The target was a bacterial nuclear transport factor 2 family protein.

Target sequence: MQPEEIRAIIKQAGDAWVKEDAEAFASLFGQEGEFIVPGNRWVGRDTIRDVAEGFFKSYSNIKVEIKQIIIEGDRAAVEWYWEDREDATNRLNRADDAIVIEFKNDQIVRFREYIDTQTWGG

Starting antibody Fv, numbered sequentially along each chain: VH: QVQLVQSGAEVKKPGASVKVSCKASGYTFTDYQIHWVRQAPGQRLEWMGWIDFDTGETRYSQKFQDRVTITRDTSTTTAYMELSSLRSEDTAVYYCALFNSSSSLNGLDIWGQGTMVTVSS VL: DIVMTQSPDSLAVSLGERATINCKSSQSLLGGKYGKNNLAWYQQKPGQPPNLLIYWASNRASGVPDRFSGSGSGTDFTLTISSLQAEDVAVYYCHQLSFLPSTFGGGTKVEIK

Folding the sequences together gives this model.
């Protein structure tokens, strides 16, 4: 993939979270794509859509600020700032995330988040 | 050593209102929410709403939304819950509880002693 | 509203034996991106307010004895008291904090057999 195409997909991923658009996020993945966060792994576009929809039922006011994108071939590393609100408790969560992304056939096959939990409950 | 001290027991007639106070002591200025939870005799705990003590923002359970008002006075570090149009089924112990959004703990870790409100004709 | 269902309603356990309390939510409590279940457990003794035991399904609150542990994920959660002591006689409640309104289970009364 061209670097500009990779950057566009990464921006679309961030935008999908900000817009609370679970379909937009899931559609970036291949049919058997992996979404990984600390302690959890989800496989498949439909599962990833359901996970994002579940998140939006409990969290709001999402902000994403992309800090850096490092691209090597069909892989990328992303640093972004994340902010959300827990609806039930009004807890404001902030995190610095590192994300390693692997691409195939212009789709995400692996999206692995490393989440800094220093400001997030622990 | 944060403590929540609630006002004393109340006896009310149907149709009246009650206002329960919840004073925080030992509190340092951090992000706290005060939650109000009631428990009718022999029943489960029931969440009523919260107030963000710093901003004054509130959220209410839809069940109570038309009858409950939660407020705070920052100068006395006191939260209030007022329940109007009282019915006999509102007879319960009313608790305030603190949620500290600045800590890693994700639960109601500090509770007031409870205020018994009895609604009878 | 999310329905929290506890089982059993009451439980009699001999001193020093294991007590197991189950809690089921009508909807998954797994916090998507964060991978944590927003579920708490409380102990309530007669005439007292609830006391927080467990948060995030498995984390013990400060000062809670090691015999209390929480486990589970998604919709199914368990509170375990590994060796019941006399002071553990109480009602135990699960509490979901993922959705508004937050909701409690019906309680499980634990007694000495």
């Amino acid at each position: 993939m061209q670097p500009e195409e990779i950057r566009a997909i990464i921006k679309q991923a961030g935008d999908a979270w900000v817009k609370e658009d679970a379909e937009a996020f899931a559609s970036l993945f291949g049919q058997e794509g992996e979404f990984i966060v600390p302690g959890n792994r989800w496989v498949g576009r439909d599962t990833i859509r359901d996970v994002a929809e579940g998140f939006f039922k409990s969290y709001s006011n999402i902000k994403v600020e992309i800090k850096q994108i490092i691209i090597e071939g069909d892989r990328a590393a992303v640093e972004w700032y994340w902010e959300d609100r827990e609806d039930a408790t009004n807890r404001l969560n902030r995190a610095d995330d590192a994300i390693v992304i692997e691409f195939k056939n212009d789709q995400i096959v692996r999206f692995r988040e490393y989440i800094d939990t220093q400001t997030w409950g622990g | 050593q944060v403590q929540l001290v609630q006002s004393g027991a109340e006896v009310k007639k149907p149709g009246a209102s009650v206002k329960v106070s919840c004073k925080a002591s030992g509190y340092t200025f951090t992000d706290y929410q005060i939650h109000w939870v009631r428990q009718a005799p022999g029943q489960r705990l029931e969440w009523m709403g919260w107030i963000d003590f710093d901003t004054g923002e509130t959220r209410y359970s839809q069940k109570f939304q038309d009858r409950v008002t939660i407020t705070r006075d920052t100068s006395t570090t006191t939260a209030y819950m007022e329940l109007s149009s009282l019915r006999s089924e509102d007879t319960a112990v009313y608790y305030c509880a603190l949620f500290n959004s600045s800590s890693s703990l994700n639960g109601l870790d500090i509770w007031g002693q409870g205020t018994m409100v009895t609604v009878s004709s | 509203d999310i329905v929290m269902t506890q089982s059993p309603d009451s439980l009699a356990v001999s001193l020093g034996e294991r007590a197991t309390i189950n809690c089921k939510s009508s909807q998954s409590l797994l916090g998507g991106k964060y991978g944590k279940n927003n579920l708490a457990w409380y102990q309530q003794k007669p005439g007292q307010p609830p006391n927080l035991l467990i948060y995030w399904a498995s984390n013990r609150a400060s000062g809670v004895p090691d015999r209390f542990s929480g486990s589970g994920s998604g919709t199914d959660f368990t509170l375990t008291i590994s060796s019941l002591q006399a002071e553990d006689v109480a009602v135990y409640y699960c509490h979901q904090l993922s959705f508004l309104p937050s909701t409690f289970g019906g309680g499980t009364k634990v007694e000495i057999k």

Every structure and outcome here reflects a prediction of the interface, not a laboratory measurement.

## Round 1: VH 103

VH Ser103Trp replaced a CDR-H3 serine whose backbone hydrogen-bonded to target Arg91. With it in place, predicted binding was about the same as for the starting design, which remained the incumbent. Tryptophan kept that bond and added no contact of its own, suggesting that the main chain did the work here.

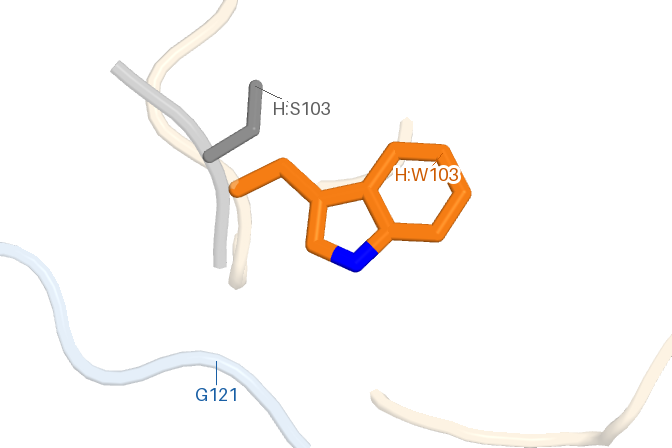
VH Ser103Trp near target Gly121, with the old side chain gray, the new one orange and the target blue. In every panel, a dashed line is a polar contact in that particular model; the discussion ignores those that don't recur across predictions.

## Round 2: VL 36

VL Lys36Ile changed a CDR-L1 lysine that lay against target Trp120. The modelled interaction lost a great deal of strength, and the substitution was dropped. The variant could not be placed reliably on the target, so no new contacts could be read. A branched, uncharged side chain may have been a poor substitute for lysine's flexible reach.

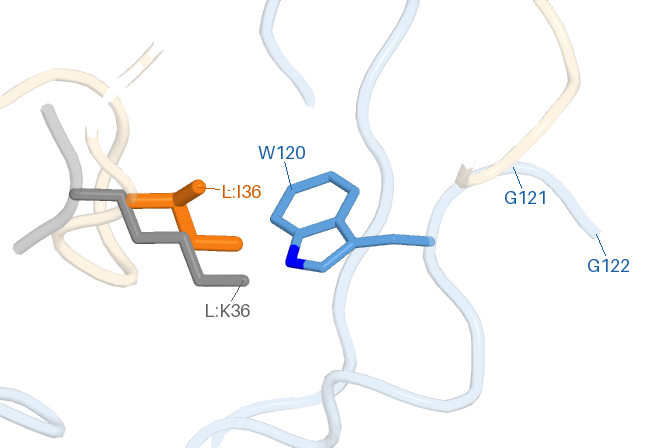
VL Lys36Ile with target Trp120, Gly121 and Gly122.

## Round 3: VL 33

VL Lys33Tyr replaced a CDR-L1 lysine that rested against target Phe55 and Trp82 and formed salt bridges with Asp97 and Glu113. Were the binder to take it on, no change in binding would be expected, so lysine stayed. Tyrosine kept the aromatic neighbors, reached target Ile115, and hydrogen-bonded to Trp80 and both acids. These contacts plausibly offset the lost salt bridges.

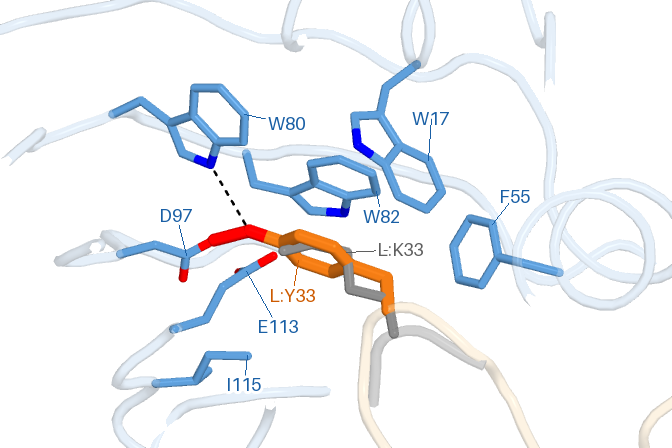
VL Lys33Tyr among target Phe55, Trp80, Trp82, Asp97, Glu113 and Ile115.

## Round 4: VH 102

VH Ser102Met altered a CDR-H3 residue with no consistent target contact. The variant was predicted to bind as avidly as the incumbent and was not kept. Methionine only brushed target Gly121 and Gly122, probably burying too little surface to matter.

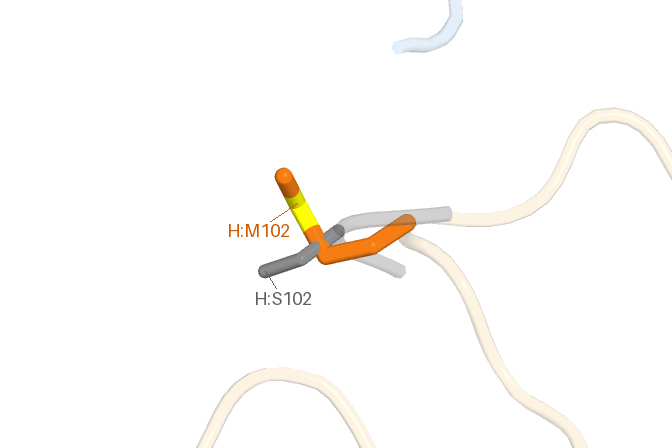
VH Ser102Met, with no target residue close enough to draw.

## Round 5: VH 104 and VL 34

In VH Ser104His/VL Tyr34Ser, the old serine had grazed target Gly121 and Gly122. The tyrosine had packed against target Phe55, Asp84 and Trp120 and hydrogen-bonded to Trp82 and Asp84. The pair tended to leave predicted binding alone and was set aside.

VH His104 met target Thr119, while VL Ser34 retained only Trp120. Either the tyrosine contributed less than its contacts suggested, or gains elsewhere compensated, including a hydrogen bond from VL Lys36 to the target Thr117 backbone.

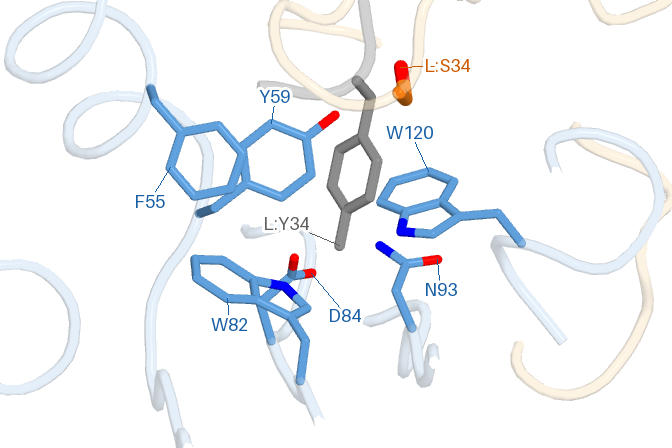
VL Tyr34Ser with target Phe55, Tyr59, Trp82, Asp84, Asn93 and Trp120.

## Round 6: VL 98

VL Ser98Lys replaced a CDR-L3 serine whose backbone hydrogen-bonded to target Ser58. The prediction rated it beneficial for binding, and it became the incumbent. Lysine packed against target Ser58 instead, and VL Lys33 picked up target Val37. No salt bridge appeared, so the longer side chain may have helped through shape more than charge.

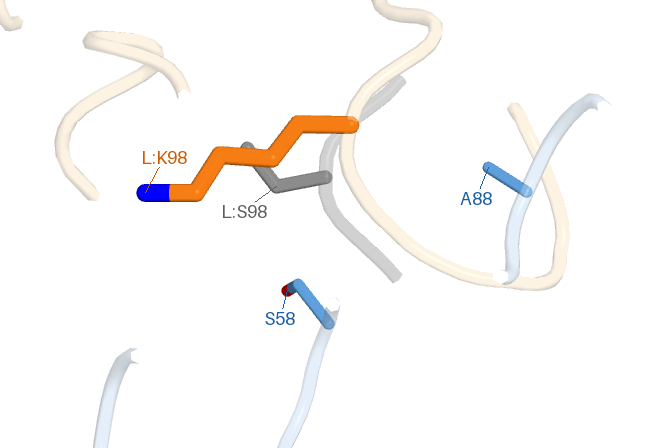
VL Ser98Lys beside target Ser58 and Ala88.

## Round 7: VH 99 and VL 98

VH Phe99Gln/VL Lys98Ser removed a CDR-H3 ring lying against target Thr89 and Arg91, along with the lysine touching target Ser58. With both in place, predicted binding was far weaker than for the incumbent, and the pair was discarded.

No dependable binding geometry emerged. Because VL Ser98 merely restored the starting residue, losing the phenylalanine was the likelier main cause, though the reversion probably cost something too.

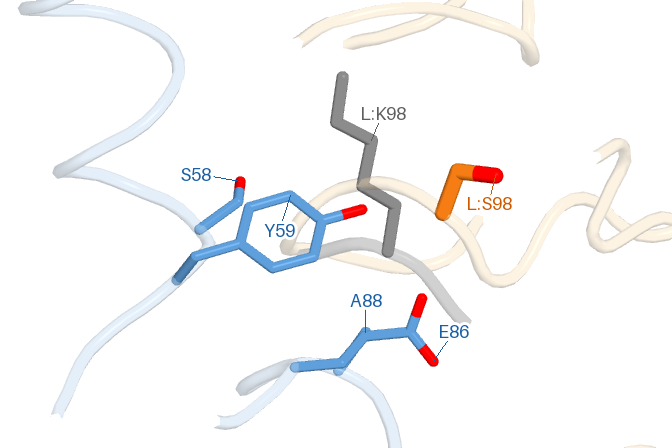
VL Lys98Ser with target Ser58, Tyr59, Glu86 and Ala88.

## Round 8: VL 35 and 38

VL Gly35Gln/Asn38Tyr changed two CDR-L1 residues. The glycine had no stable contact in the incumbent, and the asparagine only skimmed target Tyr59 and Glu86. The modelled interaction gained strength, and both substitutions were carried forward.

VL Gln35 packed against target Val37 and hydrogen-bonded to Asn40. VL Tyr38 both packed against and hydrogen-bonded to target Tyr59 and Glu86. Longer side chains with polar tips apparently bridged gaps the originals had left, but their separate contributions were unknown.

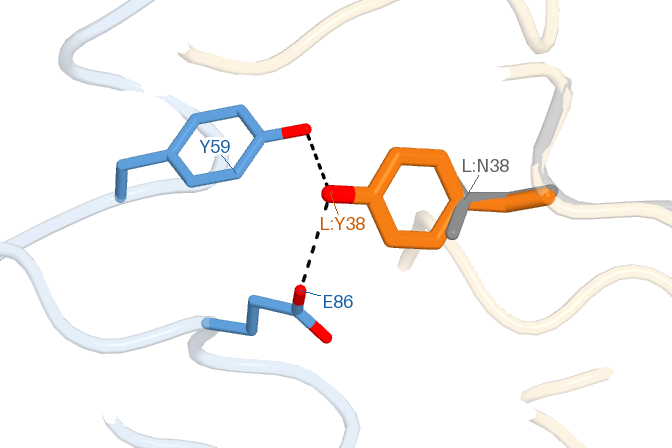
VL Asn38Tyr with target Tyr59 and Glu86.

## Round 9: VH 101

VH Ser101Thr added a methyl group to a CDR-H3 residue resting on target Arg91. Adopting it would have brought no predicted change in binding, and serine stayed. Threonine made only glancing contact with target Thr89, Arg91 and Leu92, so the methyl seemed to find nothing useful to fill.

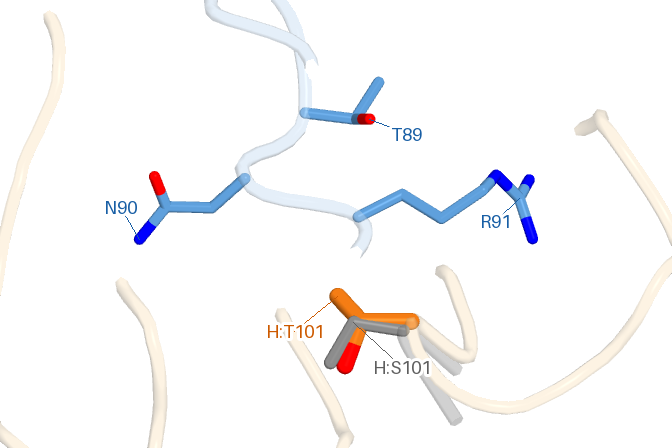
VH Ser101Thr near target Thr89, Asn90 and Arg91.

## Round 10: VL 98

VL Lys98Met exchanged the lysine against target Ser58 for an uncharged residue of similar length. This binder was expected to bind as avidly as the incumbent, which was retained. Methionine lightly touched target Ser58, Tyr59 and Ala88, while VL Tyr34 traded some contacts for others. The tie supported the idea that length mattered more than charge at VL 98.

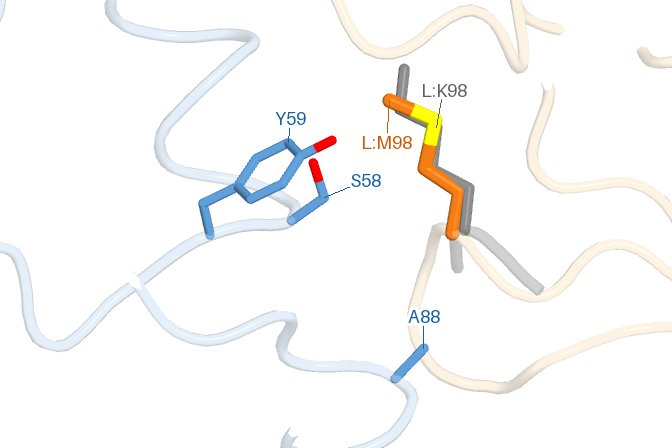
VL Lys98Met with target Ser58, Tyr59 and Ala88.

## Round 11: VL 36 and 100

VL Lys36Ile/Leu100Phe replaced the lysine against target Trp120 and a CDR-L3 leucine against target Asp87 and Ala88. The combination worsened predicted binding severely and was dropped.

VL Ile36 made no lasting contact, VL Phe100 kept only target Ala88, and VH Asn106 lost its hydrogen bond to target Arg91. VL Lys36Ile had been very damaging alone and could account for this result, leaving the phenylalanine's effect unresolved.

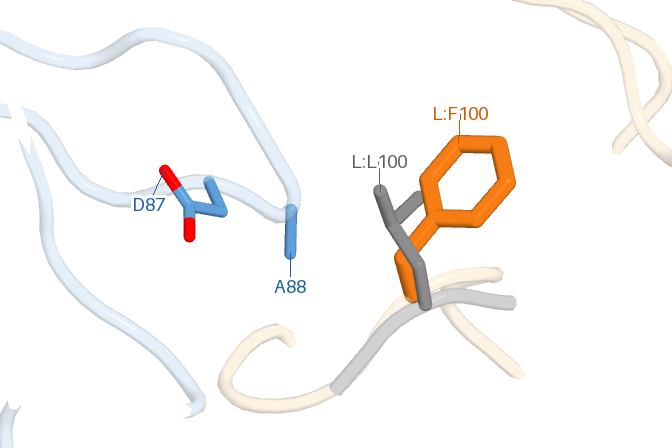
VL Leu100Phe beside target Asp87 and Ala88.

## Round 12: VH 33

VH Gln33Ser shortened a CDR-H1 residue that was in marginal contact with target Thr89 and Asn90. It was predicted to benefit binding and entered the incumbent.

Serine hydrogen-bonded to target Asn90. VH His35 gained packing and a hydrogen bond at target Thr89, and VH Trp50 gained a bond to the target Asp87 backbone, although VH Leu105 and Asn106 lost theirs to target Arg91. The smaller residue probably let this target loop settle closer against VH.

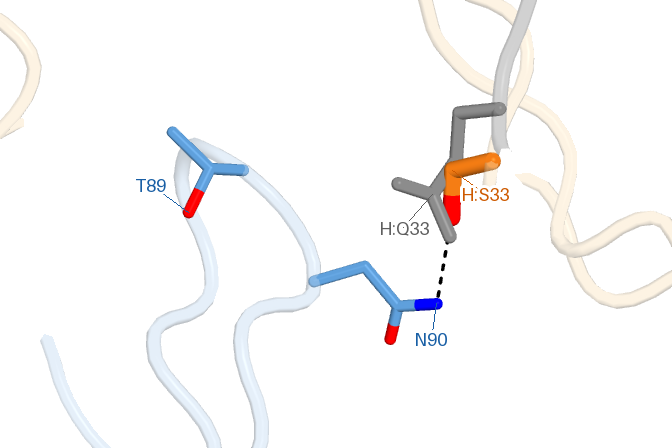
VH Gln33Ser with target Thr89 and Asn90.

## Round 13: VL 99

VL Phe99Ser removed a CDR-L3 ring that hardly reached target Ser58 and Ala88. With it in place, computed binding matched the incumbent's, and it was not adopted. Serine made the same faint contacts, and VH Asn106 gained a hydrogen bond to target Glu86. The ring appeared dispensable.

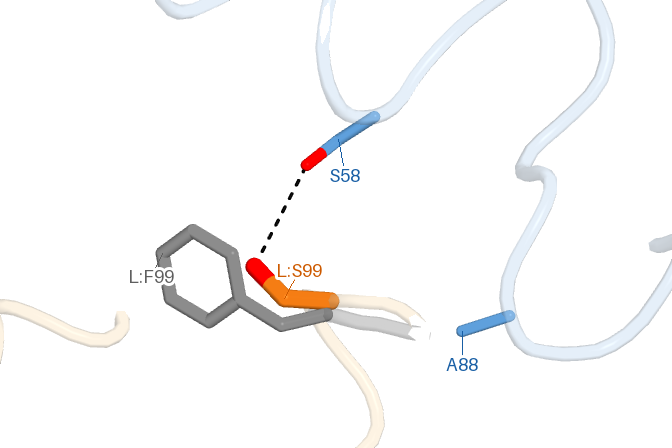
VL Phe99Ser near target Ser58 and Ala88.

## Round 14: VL 99

VL Phe99Leu put an aliphatic side chain at the same position bordering target Ser58 and Ala88. The modelled interaction kept the incumbent's strength, and phenylalanine stayed. Leucine leaned on target Lys57, but with three different side chains performing alike, the position probably contributed little.

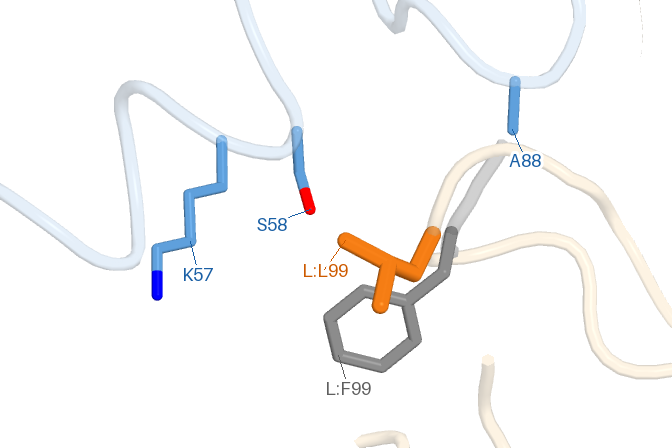
VL Phe99Leu with target Lys57, Ser58 and Ala88.

## Round 15: VH 50 and 59

VH Trp50Ile/Arg59Gln changed two CDR-H2 residues. The tryptophan had packed against target Arg85, Thr89 and Asn90 and hydrogen-bonded to the Asp87 and Ala88 backbone, while the arginine sat near the like charge of target Arg85. Taking on the pair meant a predicted loss of binding, so it was rejected.

VH Ile50 retained only target Thr89, and VH Gln59 grazed target Arg85 and Asp87. VH His35 and Ser101 lost hydrogen bonds to the target backbone, though two bonds to target Arg91 returned. Losing the indole's broad face and hydrogen-bond donor plausibly outweighed any relief of repulsion, but neither substitution was tested alone.

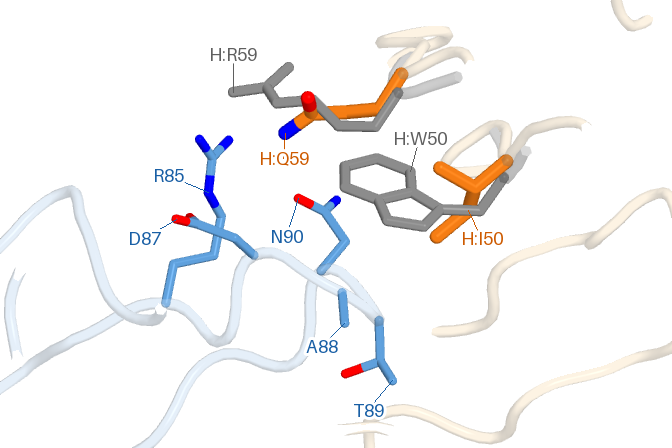
VH Trp50Ile/Arg59Gln with target Arg85, Asp87, Ala88, Thr89 and Asn90.

## Round 16: VL 30 and 34

In VL Leu30Phe/Tyr34Leu, the old leucine had only brushed target Asn40. The tyrosine by then lay against target Asn93, Ile115, Thr117 and Trp120 and hydrogen-bonded to the Arg94 backbone. The variant was predicted to bind more avidly and became the incumbent.

VL Phe30 still just skimmed target Asn40, and VL Leu34 kept only Asn93 and Thr117. These sparser contacts did not explain the gain, and neither substitution could be credited separately.

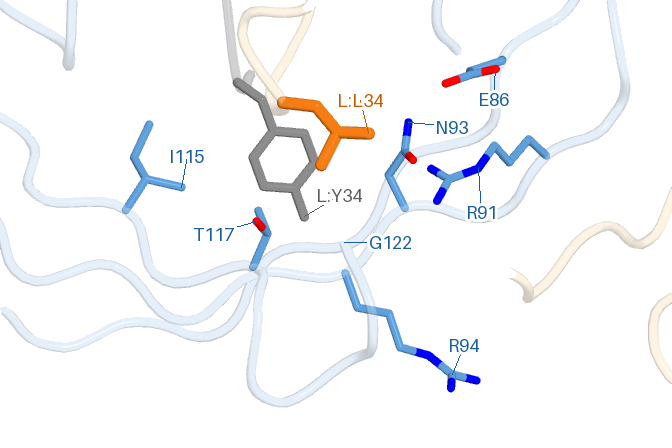
VL Tyr34Leu among target Glu86, Arg91, Asn93, Arg94, Ile115, Thr117 and Gly122.

## Round 17: VH 99

VH Phe99Trp enlarged the ring against target Thr89 and Arg91. It left predicted binding essentially unchanged and was not kept. Tryptophan covered the same residues, while VH Ser101 lost a hydrogen bond to the target Asn90 backbone. Together with round 7, this suggested that an aromatic face mattered but extra size did not.

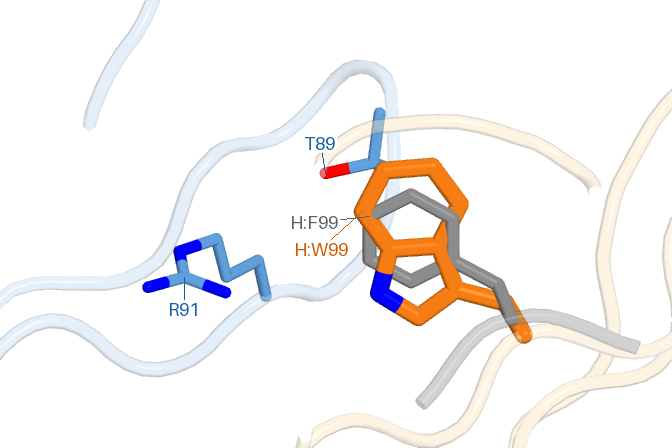
VH Phe99Trp against target Thr89 and Arg91.

## The resulting design

The best design was the incumbent from round 16, carrying VH Gln33Ser and VL Leu30Phe/Tyr34Leu/Gly35Gln/Asn38Tyr/Ser98Lys. It was predicted to bind far better than the starting design, and its interface was modelled with confidence.

Final sequence: VH: QVQLVQSGAEVKKPGASVKVSCKASGYTFTDYSIHWVRQAPGQRLEWMGWIDFDTGETRYSQKFQDRVTITRDTSTTTAYMELSSLRSEDTAVYYCALFNSSSSLNGLDIWGQGTMVTVSS VL: DIVMTQSPDSLAVSLGERATINCKSSQSLFGGKLQKNYLAWYQQKPGQPPNLLIYWASNRASGVPDRFSGSGSGTDFTLTISSLQAEDVAVYYCHQLKFLPSTFGGGTKVEIK

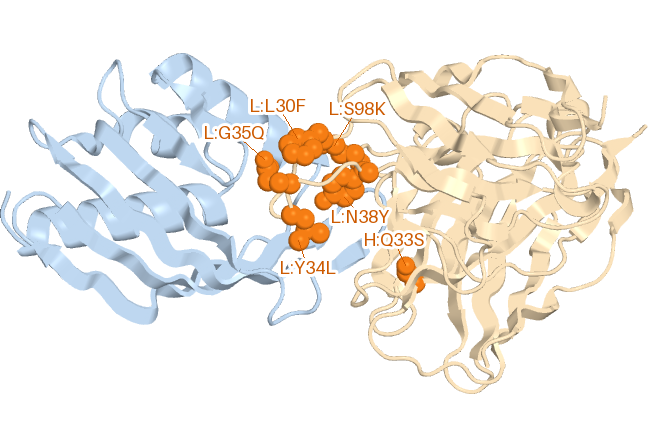
The final complex, with the target pale blue, the binder pale orange and side chains that differ from the start as orange spheres.

## What the predictions favored

The predictions favored a close grip on the target stretch from Arg85 to Leu92, often through its backbone. That meant a small polar residue at VH 33, an aromatic at VH 99 and, probably, tryptophan at VH 50. VH His35, Asp52 and Ser101 supplied further hydrogen bonds, and VH Glu57 paired with target Arg85.

On VL, position 33 suited lysine or tyrosine, both able to pack among the target's aromatics while engaging its Asp97 and Glu113. Glutamine at VL 35 and tyrosine at VL 38 were favored together, reaching target Asn40, Tyr59 and Glu86, as were phenylalanine at VL 30 and leucine at VL 34. A long side chain was preferred at VL 98, charged or not, although its contact with target Ser58 was no longer evident in the final model.

The predictions argued most clearly against replacing VL Lys36 with isoleucine, and also against the pairs that stripped the aromatic from VH 50 or VH 99. Added bulk at VH 101 to 103 and changes at VL 99 offered no predicted gain.